Editing a nanobody against a Lentisphaerota EF-hand domain-containing protein

The starting design was a 126-residue nanobody (VHH) lying across a largely hydrophobic, helical face of an EF-hand domain-containing protein from a Lentisphaerota bacterium. All structures and outcomes here were computed, and none was measured in a lab.

Target sequence: MTARNQANETRITALMPGKLADILRRAGARHASPEAIQADLDAGAPVNDDGTINLIEYAAWLVGRMADGD

Starting nanobody: QVQLVESGGGLVQAGGSLRLSCAVSGRISSDNLMGWFRQAPGKEREFVATIRWSGGFALYADSVKGRFTISRDTAKNMVFLQMNSLKIEDTALYYCAVDQSPNGFLLILLGINLYWGQGTQVTVSS

Predicted complex (target, then binder):
């Protein structure tokens, strides 16, 4: 991540996979990793045109998968 | 069962500030997440901010980042939303919410299966 500072550049609609993993871990998902996020992207999780991830859309995708498994 | 009561809403001029409060009755686990949501007329309810009860990790919607601060007082069982530099587009009914499920972070982001308060109206005028 460049020096374009985290406070102004931490937009939950456009997160790099590493930052997304960080957020998930801090929120309590201790096993979150960039590798697991990439696997989700490979499985069809939503991604922005620039390769960043919208946390809200990703969460919706994850919850949809959990409901299917229930 | 938890119950949530929001307060602190009102009419304020653009550029002004308000502090919303949420009194929680019932047990809040260290793993639980608390949040604020808002719904403007004719729009869907949207995520504003969340805070983890333990440790105080907080996350904000892009539209409020840098202007709003979520906090909690674990001794008083309260959650707050300090809203600064208010804009007309912040006008909405603001809801406090809590998630008590194991997958709480995802659910609180989406406003799904949460316990909700009645809401407190915030109206920002020019």
């Amino acid at each position: 991540m460049t020096a374009r500072n985290q406070a102004n550049e931490t937009r939950i609609t456009a997160l790099m996979p590493g930052k997304l993993a960080d957020i998930l871990r801090r929120a309590g998902a201790r096993h979150a990793s960039p590798e697991a996020i990439q696997a989700d992207l490979d499985a069809g999780a939503p991604v922005n045109d620039d390769g960043t991830i919208n946390l809200i859309e990703y969460a919706a995708w994850l919850v949809g998968r959990m409901a299917d498994g229930d | 069962q938890v119950q949530l009561v929001e307060s602190g809403g009102g009419l304020v001029q653009a550029g002004g500030s308000l502090r919303l409060s949420c009194a929680v009755s019932g047990r809040i686990s260290s793993d639980n997440l608390m949040g604020w949501f808002r719904q403007a007329p004719g729009k869907e309810r949207e995520f504003v901010a969340t805070i983890r009860w333990s440790g105080g990790f907080a996350l904000y919607a892009d539209s409020v980042k840098g202007r709003f601060t979520i906090s909690r007082d674990t001794a008083k069982n309260m959650v707050f939303l300090q809203m600064n530099s208010l804009k007309i587009e912040d006008t909405a009914l603001y809801y406090c919410a809590v998630d008590q499920s194991p997958n709480g972070f995802l659910l609180i982001l989406l406003g799904i299966n949460l316990y909700w308060g009645q809401g407190t109206q915030v109206t920002v005028s020019s």

Numbering runs sequentially along each chain, with no antibody scheme. The binder's CDR3 laid Asn103, Phe105, Leu106, Leu107, Leu109 and Leu110 against target Ile23 to Ala27 and Leu55 to Met66. In CDR2, Arg52, Phe57 and Leu59 covered target Ile12, Ile23, Arg26 and Ala27. Framework residues Phe47, Asp62 and Lys65 met the target loop region from Thr10 to Thr13.

Each variant was built on the best design so far, called the parent sequence, and its edits were kept only if it came out ahead. Edited residues are always the binder's, and the residues they touch are the target's.

1. L33Y/F105Y/L109R. Leu33 had no steady contact, Phe105 lay against target Ile23, Leu24, Ala27 and Leu55, and Leu109 touched Leu55 and Ile56. The predicted bond with the target was far weaker than in the parent sequence. No reliable binding pose emerged. A hydroxyl and a positive charge probably sat badly on these nonpolar patches.

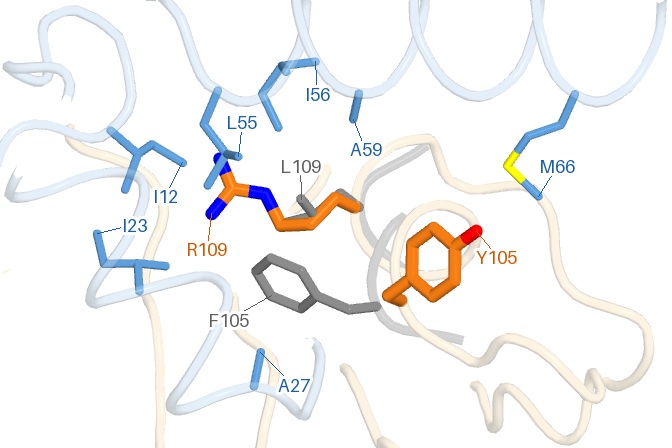
F105Y and L109R overlaid on the parent's pose near target Ile23, Ala27, Leu55 and Ile56, with old side chains gray, new ones orange and target residues blue. In every panel, a dashed line is a polar contact in that particular model; the text follows the consensus of the predictions, so the two can differ.

2. G55N/D99S/L106F. Gly55 and Asp99 had no steady contacts, while Leu106 touched target Ala59, Leu62 and Val63. Applied to the parent sequence, these edits strongly favored predicted binding and were carried forward. Asn55 and the unchanged binder Arg52 both gained hydrogen bonds to the backbone of target Arg26. Phe106 traded Val63 for Leu24, and Ser99 stayed clear. The backbone bonds may have anchored CDR2, though no edit was tested alone.

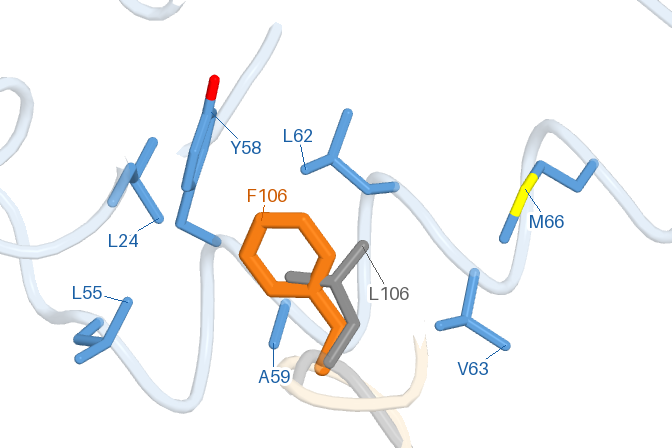
L106F beside target Leu24, Ala59, Leu62 and Val63.

3. L33P/R52K/L110Y. Leu33 grazed target Ala27, Arg52 touched Ala27 and bonded to the Arg26 backbone, and Leu110 covered Ala59, Ala60 and Val63. Against the target, the variant was predicted to perform far worse than the parent sequence. Pro33 lost contact, Lys52 lost the hydrogen bond, and Tyr110 left Ala59, which binder Leu109 picked up. Tyrosine may have been too bulky for that shallow, alanine-lined surface.

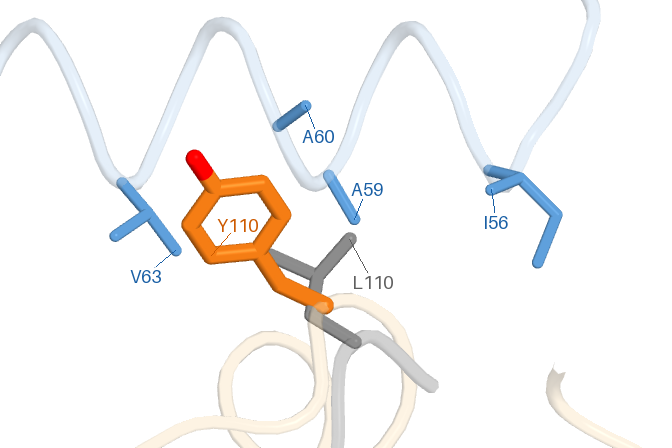
L110Y beside target Ala59, Ala60 and Val63.

4. F106V/L110W/I112F. Phe106 touched target Leu24, Ala59 and Leu62, Leu110 sat on Ala59, Ala60 and Val63, and Ile112 had no steady partner. The modelled interface was much poorer than that of the parent sequence. The variant found no dependable pose. Shrinking one helix-facing side chain while enlarging another plausibly spoiled CDR3's fit.

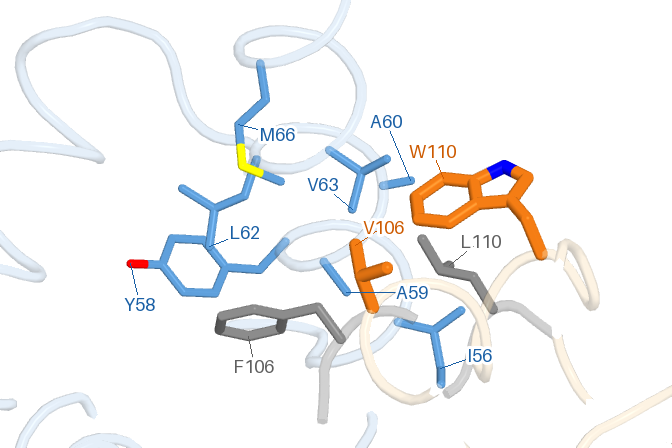
F106V and L110W overlaid on the parent's pose near target Ala59, Ala60, Leu62 and Val63.

5. F57I/L59M/F105L. Phe57 lay on target Ile23, Arg26 and Ala27, Leu59 on Ile12 and Ile23, and Phe105 on Ile23, Leu24, Ala27 and Leu55. With these edits, the predicted complex weakened sharply. Its placement became uncertain. All three replacements were hydrophobic, which suggests that shape also mattered around Ile23, where two flat rings had been removed.

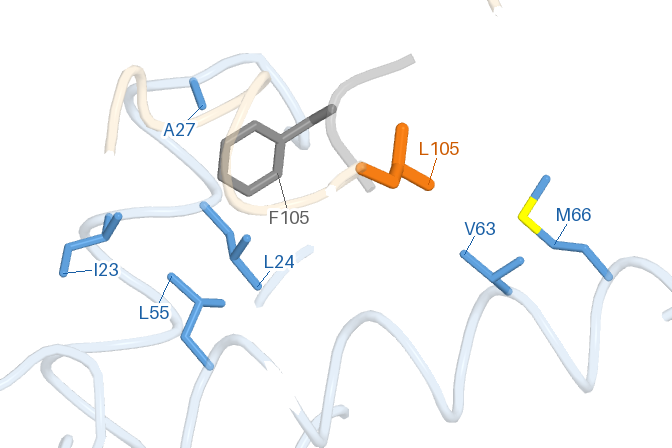
F105L near target Ile23, Leu24, Ala27 and Leu55.

6. R52T/L59M/L109M/L110M. Arg52 held target Arg26 and Ala27, Leu59 touched Ile12 and Ile23, and Leu109 and Leu110 lined the helix from Leu55 to Val63. In sum, this was a large predicted setback. No convincing pose remained. Threonine probably could not reach as far as arginine, and flexible methionines may have fitted less snugly than branched leucines.

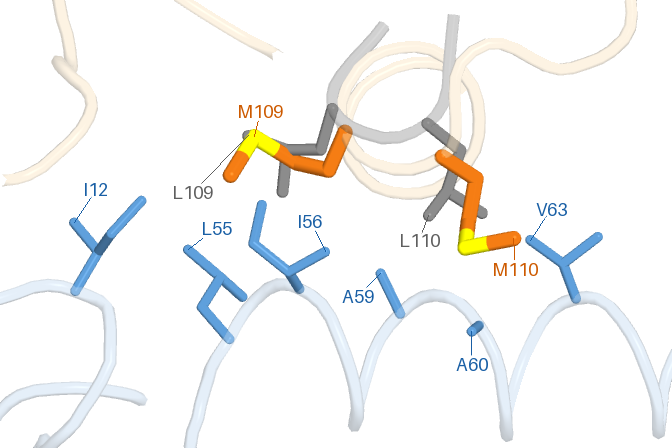
L109M and L110M near target Leu55, Ile56, Ala59, Ala60 and Val63.

7. F57L/L107D/L110E/I112L. Phe57 touched target Ile23, Arg26 and Ala27, Leu107 and Leu110 shared Val63, Leu110 also met Ala59 and Ala60, and Ile112 was free. Predicted binding was much weaker than in the parent sequence. The variant could not be placed with confidence. Burying carboxylates against a nonpolar helix is costly and was a likely cause, alongside the lost ring at 57.

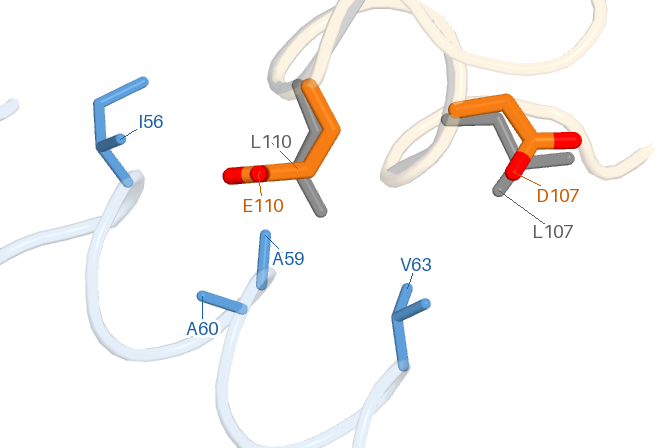
L107D and L110E overlaid on the parent's pose near target Ala59, Ala60 and Val63.

8. L33I/R52K/L109V. Leu33 brushed target Ala27, Arg52 held Ala27 and the Arg26 backbone, and Leu109 touched Leu55 and Ile56. Applied to the parent sequence, the edits disfavored modelled binding. Ile33 still brushed Ala27, and Lys52 bonded to the Ala27 backbone instead of Arg26. Val109 only skimmed Ala59, so it was perhaps too short to replace leucine.

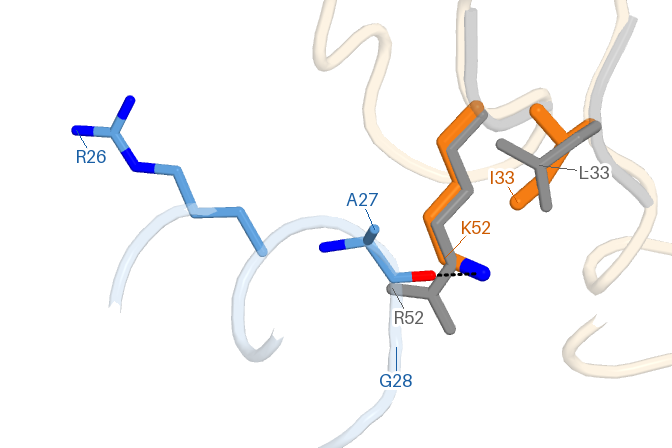
R52K and L33I beside target Arg26, Ala27 and Gly28.

9. L59V/L109V/I112M. Leu59 bridged target Ile12 and Ile23, Leu109 covered Leu55 and Ile56, and Ile112 had no steady contact. The variant was expected to perform worse against the target than the parent sequence. Val59 made only glancing contacts, Val109 kept just Ile56, and binder Phe105 lost Ile23. Met112 reached Val63, but that apparently did not offset the looser packing.

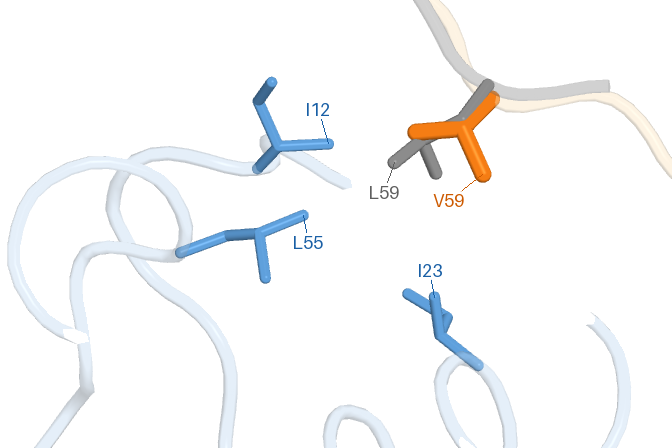
L59V beside target Ile12, Ile23 and Leu55.

10. L33F/N103H/F106L/I112R. Leu33 grazed target Ala27, Phe106 touched Leu24, Ala59 and Leu62, and neither Asn103 nor Ile112 had a steady contact in this parent. The predicted interface was better than that of the parent sequence, and all four edits were kept. Phe33 settled onto Ala27, His103 met Met66, Leu106 regained Val63 in place of Leu24, and Arg112 brushed Val63. Wider coverage at the edges probably helped, and the ring at 106 was evidently dispensable.

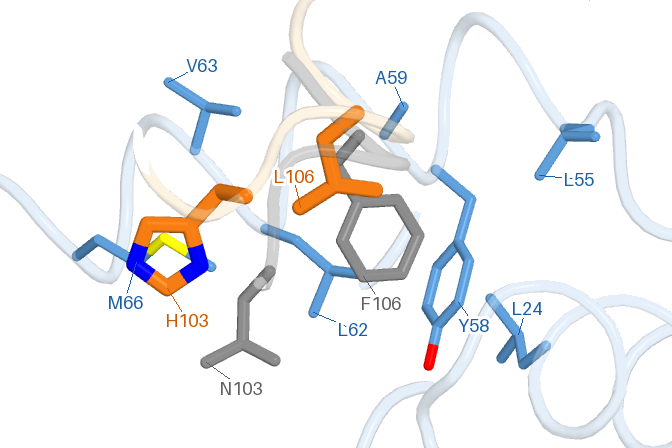
F106L and N103H beside target Leu24, Ala59, Leu62, Val63 and Met66.

11. F57L/L59F/L110P. Phe57 touched target Ile23, Arg26 and Ala27, Leu59 touched Ile12 and Ile23, and Leu110 touched Ala59, Ala60 and Val63. Owing to these edits, the modelled complex weakened greatly. It had no trustworthy pose. Swapping the ring and the leucine may have mismatched CDR2 with the surface, while proline could have distorted CDR3's backbone.

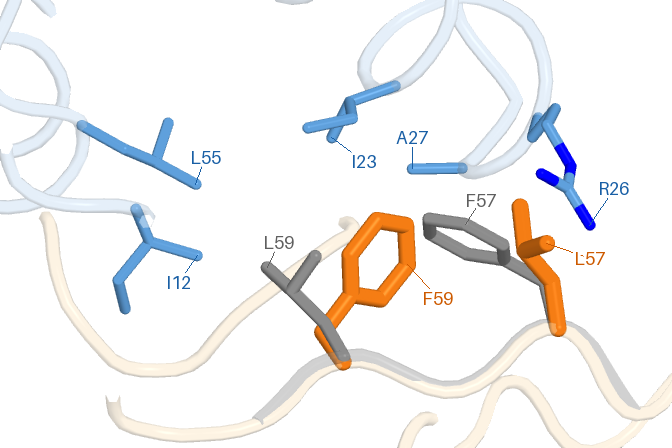
F57L and L59F overlaid on the parent's pose near target Ile12, Ile23, Arg26 and Ala27.

12. R52Q/H103F/L106V. Arg52 held target Arg26 and Ala27, His103 touched Met66, and Leu106 spanned Ala59, Leu62 and Val63. Overall, the prediction was a setback. Gln52 only grazed its partners, Phe103 kept Met66, and Val106 kept Ala59 alone. Binder Asn55 lost its hydrogen bond, although binder Asp62 gained one to the backbone of target Thr13. Reduced reach at 52 and 106 was a plausible cause.

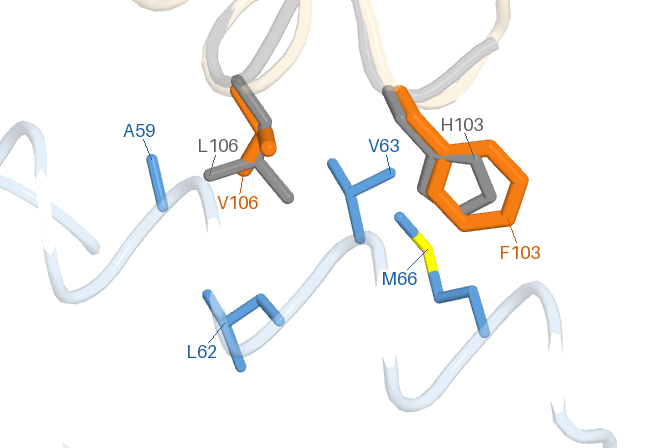
L106V and H103F beside target Ala59, Leu62, Val63 and Met66.

13. R52F/S101G/L107F. Arg52 touched target Ala27 and bonded to the Arg26 backbone, while Ser101 and, by now, Leu107 had no steady contact. The computed bond with the target was stronger than in the parent sequence, so these edits were carried forward. Phe52 rested on Ala27, Phe107 reached Val63, and Gly101 stayed clear. Nonpolar coverage may have outweighed the lost hydrogen bond, especially as binder Asn55 still held Arg26.

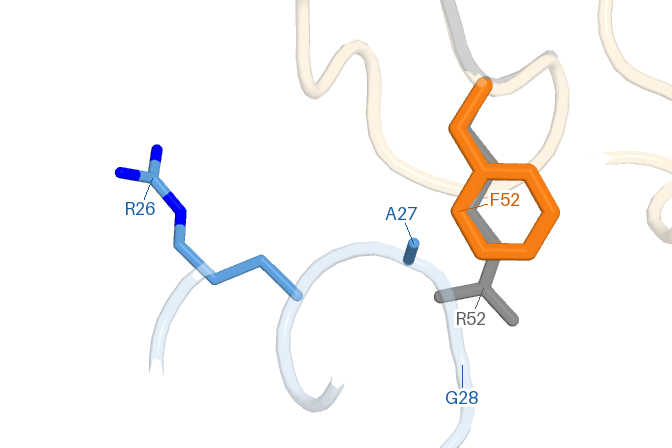
R52F beside target Arg26, Ala27 and Gly28.

14. F52Y/N55P/L106V/L110V. Phe52 touched target Ala27, Asn55 bonded to the Arg26 backbone, and Leu106 and Leu110 covered Ala59, Ala60, Leu62 and Val63 between them. Applied to the parent sequence, the edits heavily disfavored predicted binding. Tyr52 kept Ala27, but Pro55 lost the hydrogen bond, Val106 lost Leu62, Val110 lost Val63 and binder Leu59 lost Ile12. New framework contacts, including a salt bridge from binder Asp62 to target Arg11, apparently could not compensate.

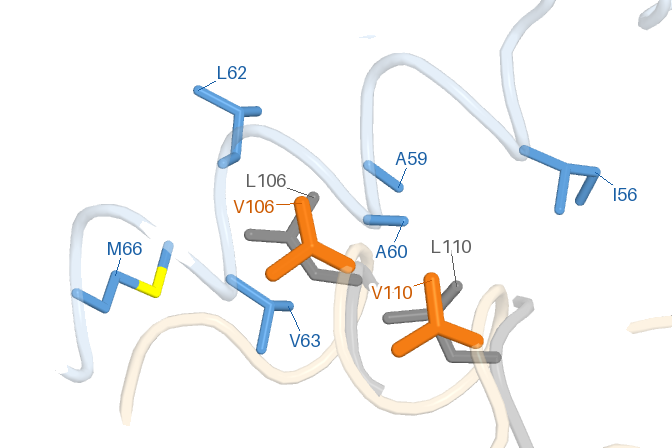
L106V and L110V beside target Ala59, Ala60, Leu62 and Val63.

15. F105M/L106I/L109V. Phe105 touched target Ile23, Leu24, Ala27 and Leu55, Leu106 touched Ala59, Leu62 and Val63, and Leu109 touched Leu55 and Ile56. Against the target, the variant performed far worse than the parent sequence in the prediction. Met105 kept only Leu24 and Ala27, Ile106 lost Val63, and Val109 made only light contact. Binder Leu110 slid from Val63 toward Ile56 and binder Leu59 lost Ile12, suggesting that poorer shapes had loosened the whole patch.

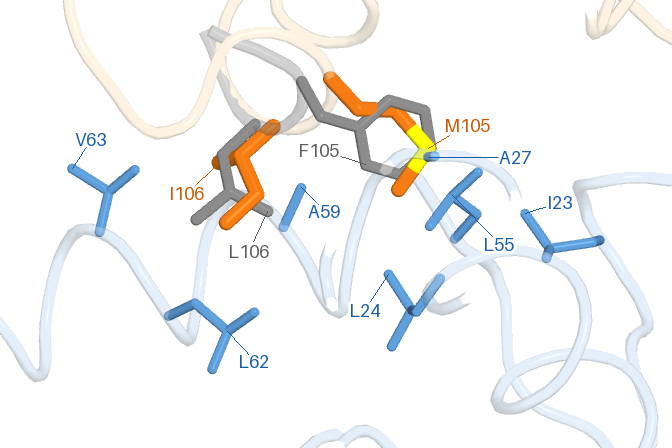
F105M and L106I beside target Ile23, Leu24, Ala27, Leu55, Ala59 and Leu62.

16. F33H/F105Y/L106F. Phe33 rested on target Ala27, Phe105 bridged Ile23, Leu24, Ala27 and Leu55, and Leu106 covered Ala59, Leu62 and Val63. The computed interface was worse than that of the parent sequence. His33 added a hydrogen bond to the Ala27 backbone, and Phe106 spread to Leu24 and Met66. However, Tyr105 shifted to Ala27, Gly28 and Ala29, and binder Leu109 lost Ile56. The hydroxyl may have driven the ring from its nonpolar seat.

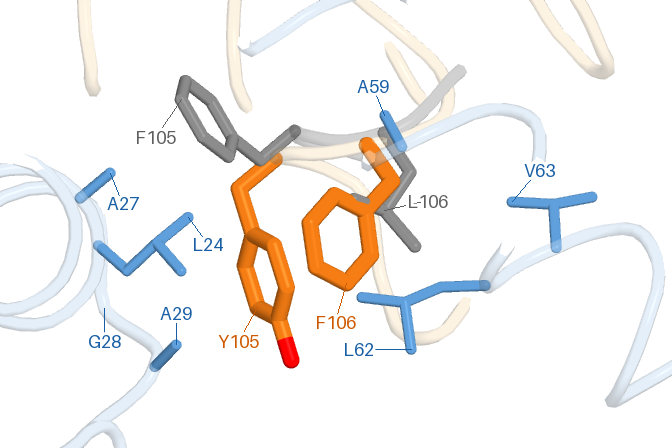
F105Y and L106F beside target Leu24, Ala27, Gly28, Ala29 and Leu62.

17. F33R/L59P/F105L/L109N. Phe33 touched target Ala27, Leu59 touched Ile12 and Ile23, Phe105 touched Ile23, Leu24, Ala27 and Leu55, and Leu109 touched Leu55 and Ile56. With these edits, the predicted complex weakened severely. No credible pose was found, probably because four hydrophobic contacts were shrunk or made polar at once.

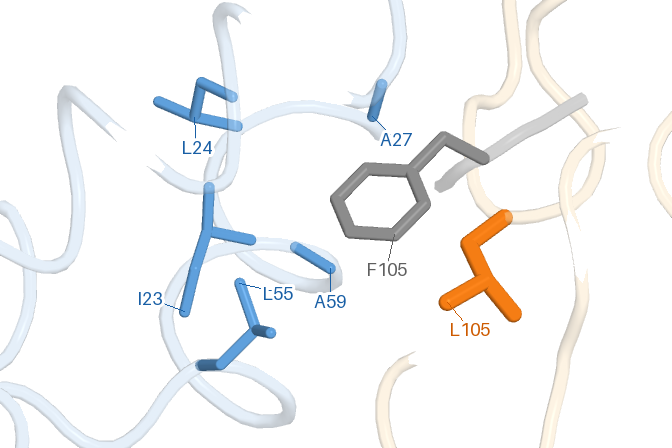
F105L overlaid on the parent's pose near target Ile23, Leu24, Ala27 and Leu55.

18. F52H/F57Y/F105W/L106W. The three phenylalanines surrounded target Ala27, with Phe57 also on Ile23 and Arg26 and Phe105 on Ile23, Leu24 and Leu55. Leu106 covered Ala59, Leu62 and Val63. In sum, this was a major predicted setback. His52 only skimmed Ala27, Tyr57 lost it, Trp105 lost Leu55, and Trp106 exchanged Val63 for Leu24 and Tyr58. Two neighbouring tryptophans probably crowded the site.

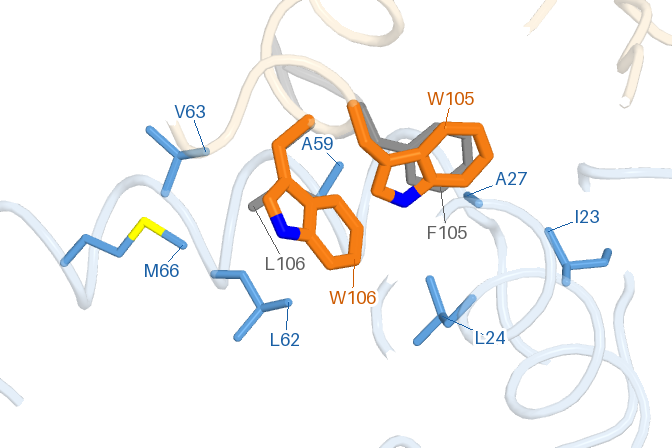
F105W and L106W beside target Ile23, Leu24, Ala27, Ala59 and Leu62.

The best design was variant 13, which differed from the start by L33F/R52F/G55N/D99S/S101G/N103H/L107F/I112R. It was predicted to bind far better than the starting nanobody, with a confidently modelled interface.

Final sequence: QVQLVESGGGLVQAGGSLRLSCAVSGRISSDNFMGWFRQAPGKEREFVATIFWSNGFALYADSVKGRFTISRDTAKNMVFLQMNSLKIEDTALYYCAVSQGPHGFLFILLGRNLYWGQGTQVTVSS

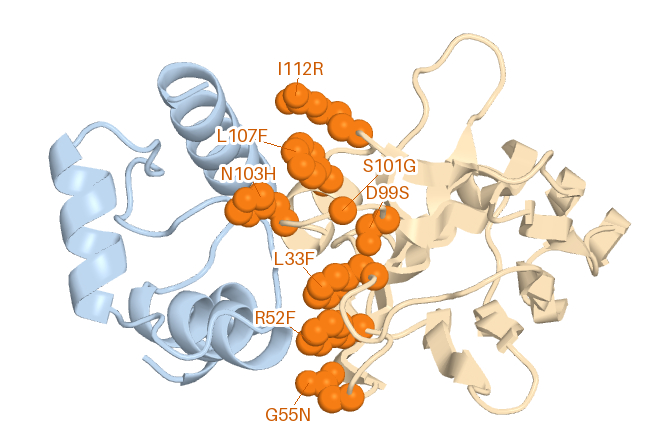
The whole final complex, with the target pale blue, the binder pale orange and side chains that differ from the start as orange spheres.

Because edits always came in groups, the preferences at single positions are inferences. The predictions favor a closely fitted hydrophobic core: binder Phe105 between target Ile23, Leu24, Ala27 and Leu55, Phe57 and Leu59 around target Ile23, and Leu109 and Leu110 along the target helix from Leu55 to Val63. Every variant that altered any of those five fared worse. Binder position 106 suited leucine or phenylalanine over target Ala59 and Leu62.

Around that core, the predictions favor phenylalanines at binder 33 and 52 over target Ala27, Phe107 on target Val63, and His103 on target Met66. Polar groups fit best at the rim, where binder Asn55 bonded to the backbone of target Arg26 and the unedited binder Asp62 to target Ile12 and Thr13. The changes to avoid are charges or hydroxyls on the nonpolar core, valine or methionine in place of its leucines, oversized tryptophans, and prolines at contact positions.